The target was a histidine kinase from Nostoc, possibly a single domain of the full protein.

Target sequence: MSQEKFINKINISTLLHDVSNAVVNESVVLKQMMDGEYGSTLQEIKTILISLWQTNNQVIQSIERYQSHQSRDRVIGLNPSLINEFDFSDLLNNLYQEYTPKVINRGLRLHYETCTEYPHGTRVKGDAIHLYRMCSNLLQNALSYTETGDIFLRLLNQGDDLVVLIEDTGVGIEPEDLANIFLPFYRGTISSPGSGLGLYIAMMVAYSHGLKLSVDSVVGKGTIFTIKFPYKVNNSYGVDGTIPKKPRLTHALPGRH

Starting minibinder, 63 residues: SKDEIFKKLAEKLKKAYKSEILDTEDEGDRKILYMRFIGRNLRATIDFTNDKISKIEFSLYKA

Backbone model:
Amino acid sequence: MSQEKFINKINISTLLHDVSNAVVNESVVLKQMMDGEYGSTLQEIKTILISLWQTNNQVIQSIERYQSHQSRDRVIGLNPSLINEFDFSDLLNNLYQEYTPKVINRGLRLHYETCTEYPHGTRVKGDAIHLYRMCSNLLQNALSYTETGDIFLRLLNQGDDLVVLIEDTGVGIEPEDLANIFLPFYRGTISSPGSGLGLYIAMMVAYSHGLKLSVDSVVGKGTIFTIKFPYKVNNSYGVDGTIPKKPRLTHALPGRH
Amino acid sequence: SKDEIFKKLAEKLKKAYKSEILDTEDEGDRKILYMRFIGRNLRATIDFTNDKISKIEFSLYKA
């Protein structure tokens, strides 16, 4: 058994153990709550609800650690068998539905904003699972850095390009952190939960799909993550939509003839 | 300085992606890094405001 297969087997077994333990425990607690063992009002059951929420976060972290390991190995290049055409607006709507309760539980507001029409539609070619994870990691970052205020998820056009904006009104990203946030395992000066792989994975997914990924941040005002799907003249978004531009060298550059 | 920040970032990105630096471009408050990464060309555009990084954009480009 190769070292890679052996490590993956251990990681899968650890993940299944963590998820199974959490699900079994939560099922018991939920049954007890349904039977009235913790009371019947939100105030009476608040402590146990917090405990369930913390357990779910631990499960999510276990899944993220496993997926981060898998995604690092798989994002080096695209797997053609996982490339499909799908409606990206459906992907974002699913993400919005998933995150709405998480955002509300933090005392924040989540806004989903779309255009009335899209010049080239909203269908893309790509690995839907990884594209979902890319957007989820960016949205989770917005949630982590926003104590009060709003988070915006937008599907827009910029000319012919399809654009996703994930904006928060949070604390913003310090300039020294902004240089490093896409490095693997990097955690900034502002504490947040997670493995430090979310933005690295988002960058690797964008890279593998030929997308533009940018961050624009001002301390005290918030952060905007932008994912741009360049439109190819032949009718599609996704897999090979990079802007083809050779750099123009009009001045002498260090190390250049 | 902006040049020192850009140099440090370029070296960090080079190491993190195990890439080769192909070219750089300096437009004052915007500096551009061109890299080769696993058979594809990556462009990183770094914008500065008040001599600090304010925006980073990553994209593929064709040579």

The site combined an exposed target strand, K212 to S217, with a largely hydrophobic helical surface bearing Y200, M203, M204 and Y207. The binder's fourth strand paired with the target strand through backbone hydrogen bonds, while its first helix reached target A179, N180 and L183. All structures and binding outcomes described here were predicted computationally, not measured.

Each candidate changed binder residues in the parent sequence, meaning the best design up to that point.

## Candidate 1: K12->F

The bottom line on K12->F was much poorer predicted binding. In the binder's first helix, K12 had hydrogen-bonded to target N180 and rested against L183. Phenylalanine cannot make that bond, which may explain why the variant had no reliable placement on the target.

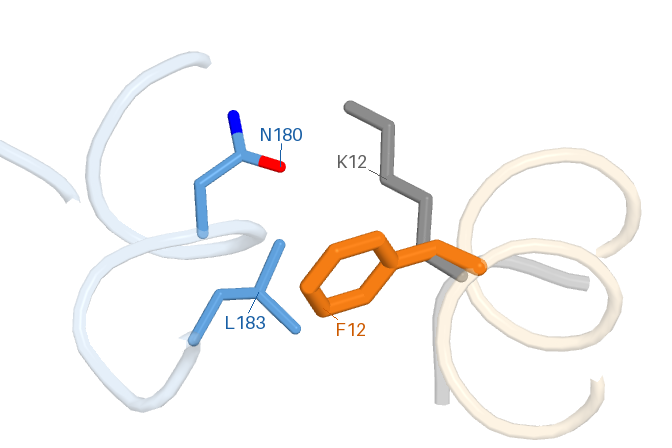
K12->F overlaid on the parent's pose, with the old side chain gray, the new one orange, and target N180 and L183 blue. Dashes in these pictures mark polar contacts in a single prediction; a bond that most other predictions lack is treated as absent in the text.

## Candidate 2: R40->V, K52->L, S54->I

Under R40->V, K52->L and S54->I, predicted affinity went down sharply. These strand residues had met target Y207, P175 and the S217 backbone, respectively. With all three made hydrophobic, no convincing complex emerged, and the blame could not be divided.

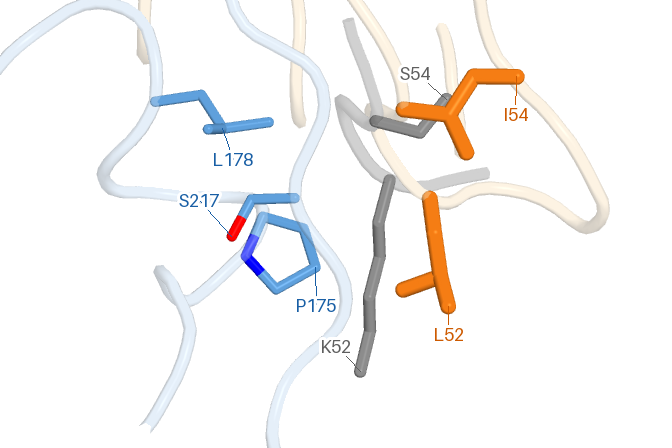
S54->I and K52->L beside target P175, L178 and S217.

## Candidate 3: F58->V

For the F58->V variant, the computed verdict was detrimental. On the pairing strand, F58 had bonded to the backbone of target L213 and laid its ring against F182 and M203. Valine suits strands but was probably too short to fill that space, and the docking became uncertain.

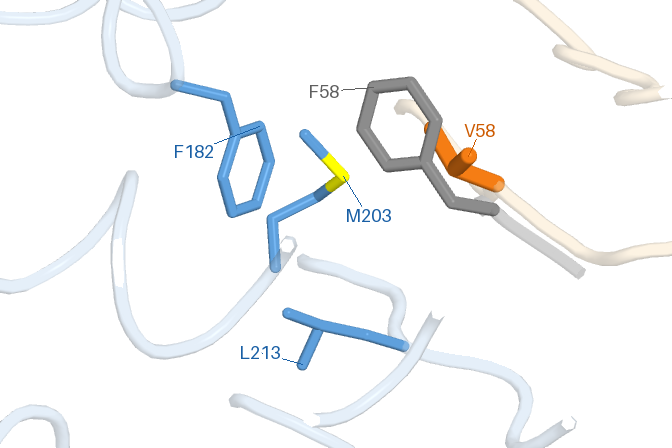
F58->V with target F182, M203 and L213.

## Candidate 4: Y17->V

Y17->V came down to poorer predicted binding. The tyrosine had reached from the first helix to target Y200 and M203. The valine variant found no clear binding mode, suggesting that this patch needed the reach and broad face of an aromatic ring.

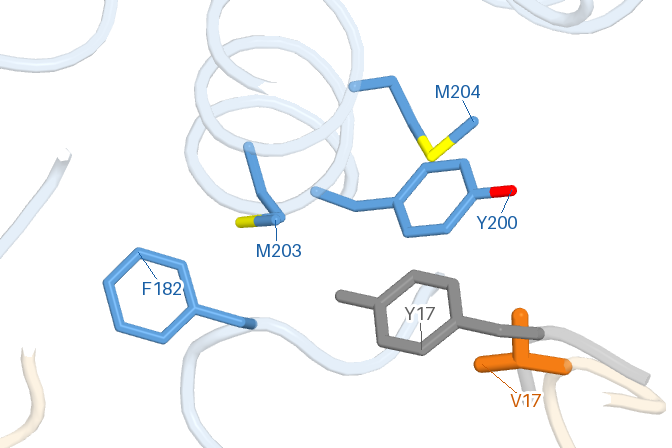
Y17->V overlaid on the parent's pose, near target F182, Y200, M203 and M204.

## Candidate 5: L42->Y

Under L42->Y, modelled affinity went up. Leucine on the third strand had touched target Y207; tyrosine kept that contact and extended to M203. The backbone of binder I38 also gained a hydrogen bond to target Y207. The larger ring plausibly covered the helical surface better, and this candidate became the parent sequence.

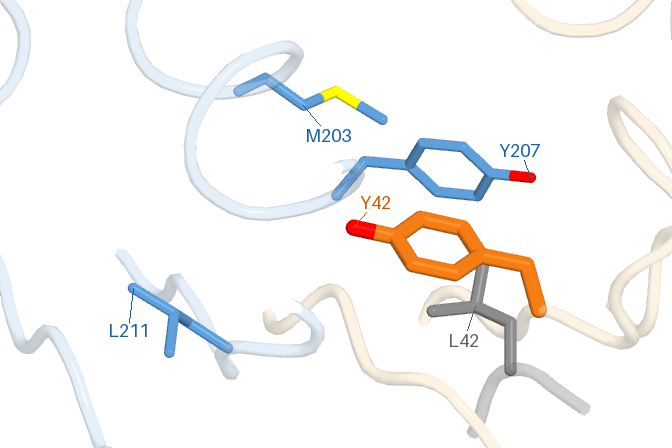
L42->Y among target M203, Y207 and L211.

## Candidate 6: S54->D

The predicted verdict on S54->D was strongly detrimental. S54 had paired with target S217 through its backbone, and the variant could not be placed reliably. Aspartate has the same backbone groups, but its charge and low preference for strands may have unsettled the pairing.

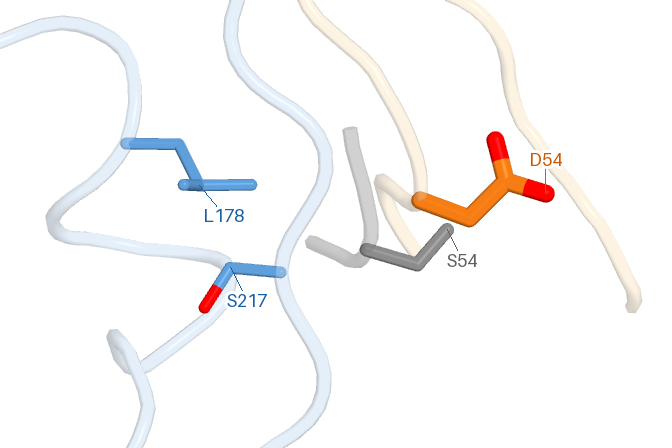
S54->D near target L178 and S217.

## Candidate 7: E25->G, K52->H, E57->L

The upshot of E25->G, K52->H and E57->L was far poorer predicted binding. On the pairing strand, K52 had contacted target P175 and E57 had contacted S214, while E25 had no regular partner. No dependable complex remained. Glycine might have loosened the binder's first strand, but the effects were inseparable.

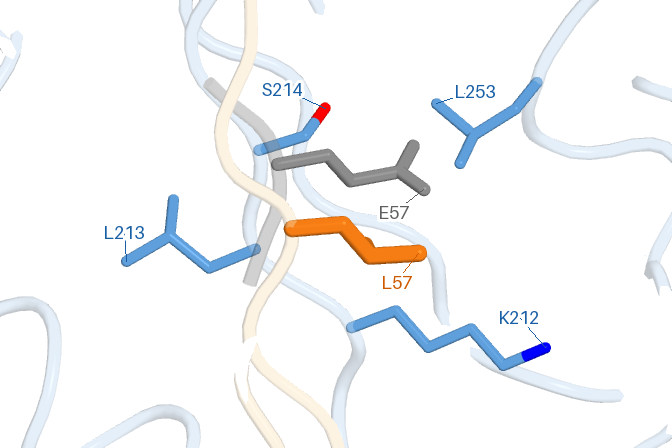
E57->L with target K212, L213 and S214.

## Candidate 8: Y17->F, S59->Q, A63->D

With Y17->F, S59->Q and A63->D, computed affinity fell steeply. In the parent sequence, Y17 had hydrogen-bonded to the backbone of target F182 and lain against Y200, M203 and M204. Binder S59 had touched target K212, and the terminal A63 had no lasting contact. The variant's position was unresolved, and no single change could be held responsible.

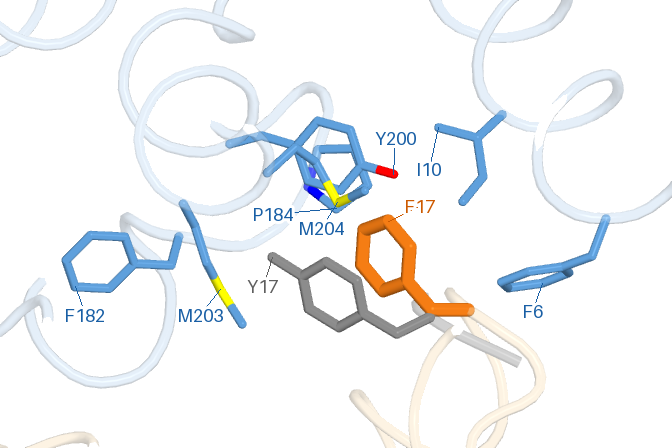
Y17->F overlaid on the parent's pose, near target F182, Y200, M203 and M204.

## Candidate 9: K18->G, I38->M

The modelled verdict on K18->G with I38->M was roughly inconsequential. Binder loop position 18 lacked a stable contact before and after. At loop position 38, methionine traded isoleucine's contact with target I76 for M204 and Y207, keeping the backbone hydrogen bond to Y207. Gain and loss may have cancelled, and the parent sequence stood.

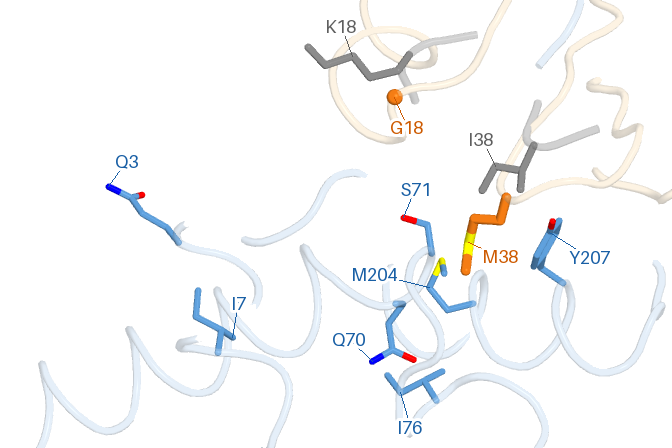
I38->M and K18->G, with target residues including I76, M204 and Y207.

## Candidate 10: R40->K

The bottom line on R40->K was poorer predicted binding. On the third strand, R40 had lain against target Y207 and P244. Lysine preserved the charge yet gave no trustworthy docking, so arginine's length and flat guanidinium group, well suited to aromatic neighbours, probably mattered.

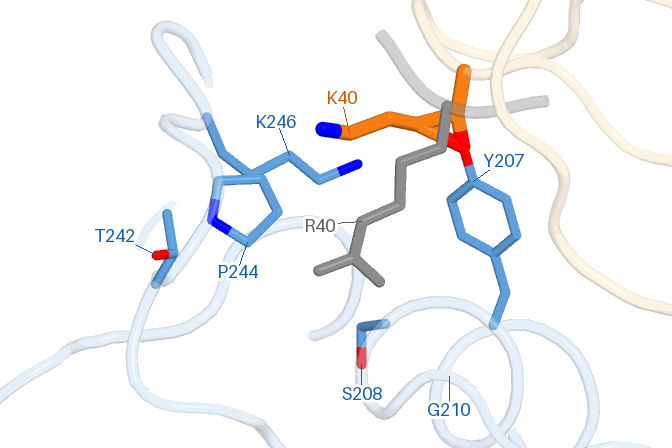
R40->K near target Y207, S208 and P244.

## Candidate 11: F37->V, S54->Y

Under F37->V and S54->Y, expected affinity went down. F37, on the second strand, had nestled against target M204 and Y207, its backbone bonding to the latter, while S54 had paired with target S217. Either the smaller side chain at 37 or the bulkier one at 54 could have left the complex ill-defined.

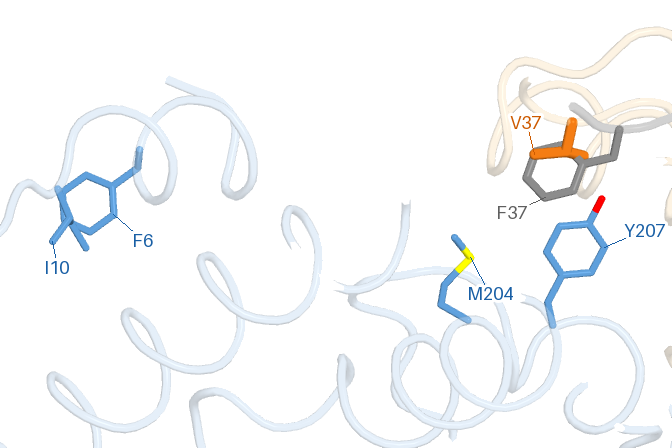
F37->V with target F6, I10, M204 and Y207.

## Candidate 12: E27->L, I38->M

For E27->L with I38->M, the computed verdict was beneficial. The binder shifted, and M38 touched target I76 as isoleucine had, but without the backbone bond to Y207. Binder loop position 27 had no persistent contact in either form, so the contacts did not explain the gain. Both changes entered the parent sequence.

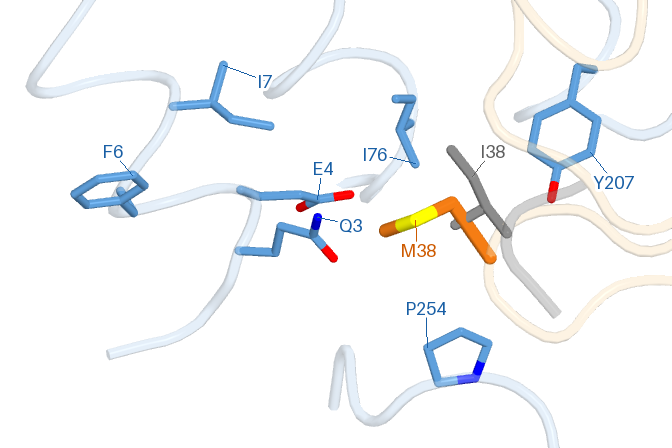
I38->M with target residues including I7, I76 and Y207.

## Candidate 13: Y17->F

The upshot of Y17->F was improved predicted binding. Without the hydroxyl, the ring kept target Y200 and M203 but lost M204 and the hydrogen bond to F182. The binder moved again: M38 gained target M204 and Y207, including the backbone bond to Y207, while Y42 left target M203. Releasing a polar anchor may have allowed a better overall fit, and F17 was carried forward.

The same change had been part of candidate 8, on an earlier parent sequence, showing how little a failed combination says about each member.

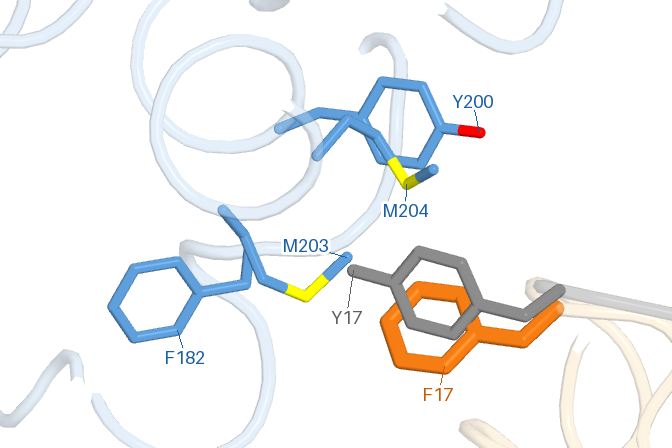
Y17->F beside target F182, Y200, M203 and M204.

## Candidate 14: L9->V, R43->M, S59->Q

Under L9->V, R43->M and S59->Q, predicted affinity rose. On the third strand, R43 had held a positive charge close to target K212; neutral methionine removed it and met target P247. Binder V9 and Q59 kept their predecessors' contacts with target A179 and K212, respectively.

As the binder repositioned, its A16 and F17 reached target L183, and its D23 formed a salt bridge with target K246. Relief of charge repulsion was a plausible contributor, though no variant isolated it. All three changes joined the parent sequence.

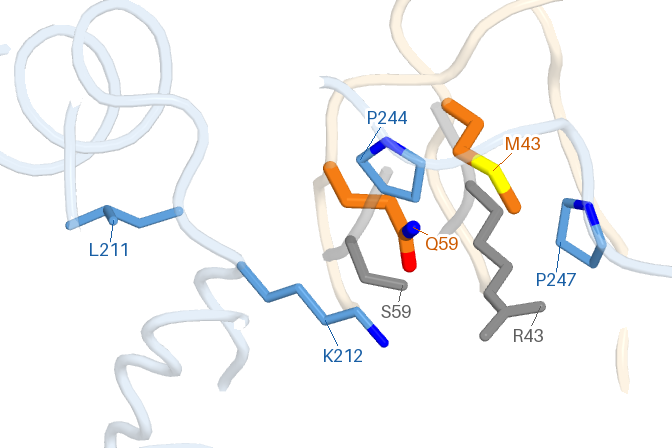
S59->Q and R43->M with target L211, K212, P244 and P247.

## Candidate 15: E25->W, M43->E

The predicted verdict on E25->W with M43->E was severely detrimental. E25 had only grazed target L249 and T250, while M43 had rested on target P247. The variant lacked a credible bound arrangement. Tryptophan may have crowded the interface edge, or glutamate may have suited the nonpolar proline poorly. Neither change was kept.

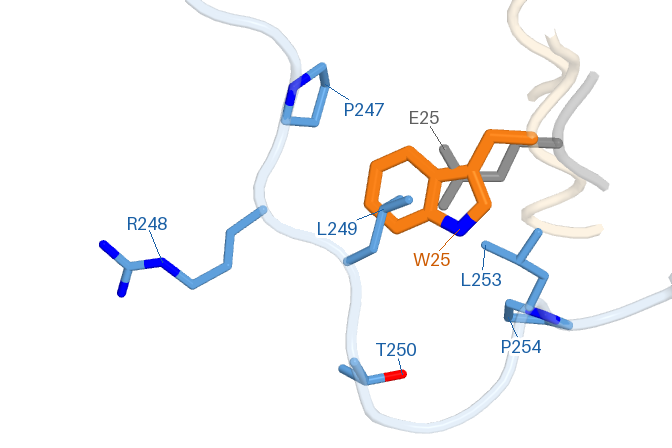
E25->W near target P247, R248, L249 and T250.

## What the predictions favored

Candidate 14 was the best design overall, with far better predicted binding than the start and a confidently modelled interface. It carried L9->V, Y17->F, E27->L, I38->M, L42->Y, R43->M and S59->Q.

Final sequence: SKDEIFKKVAEKLKKAFKSEILDTEDLGDRKILYMRFMGRNYMATIDFTNDKISKIEFQLYKA

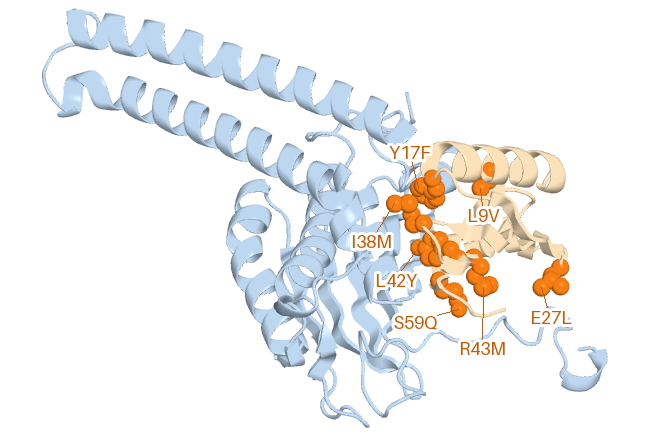
The final complex, with the target pale blue, the binder pale orange and side chains that differ from the start as orange spheres.

The predictions favored a binder that extended the target's sheet, with the backbones of S54, I56 and F58 pairing with target S217, V215 and L213. Beside that strand, they favored aromatic rings at binder positions 17, 42 and 58 to cover the hydrophobic surface. Target Y207 was the hub, surrounded by binder F37, M38, R40, Y42 and L60, with arginine preferred over lysine at 40.

At the rim, the best model kept the hydrogen-bond donor K12 for target N180, a neutral residue at 43 and the acidic D23 opposite target K246. The predictions argued against shrinking binder positions 17 or 58 to valine, putting phenylalanine at 12 or placing aspartate at 54. Every candidate that replaced S54 fared worse, although only aspartate was tried alone, so serine remained the safest choice there.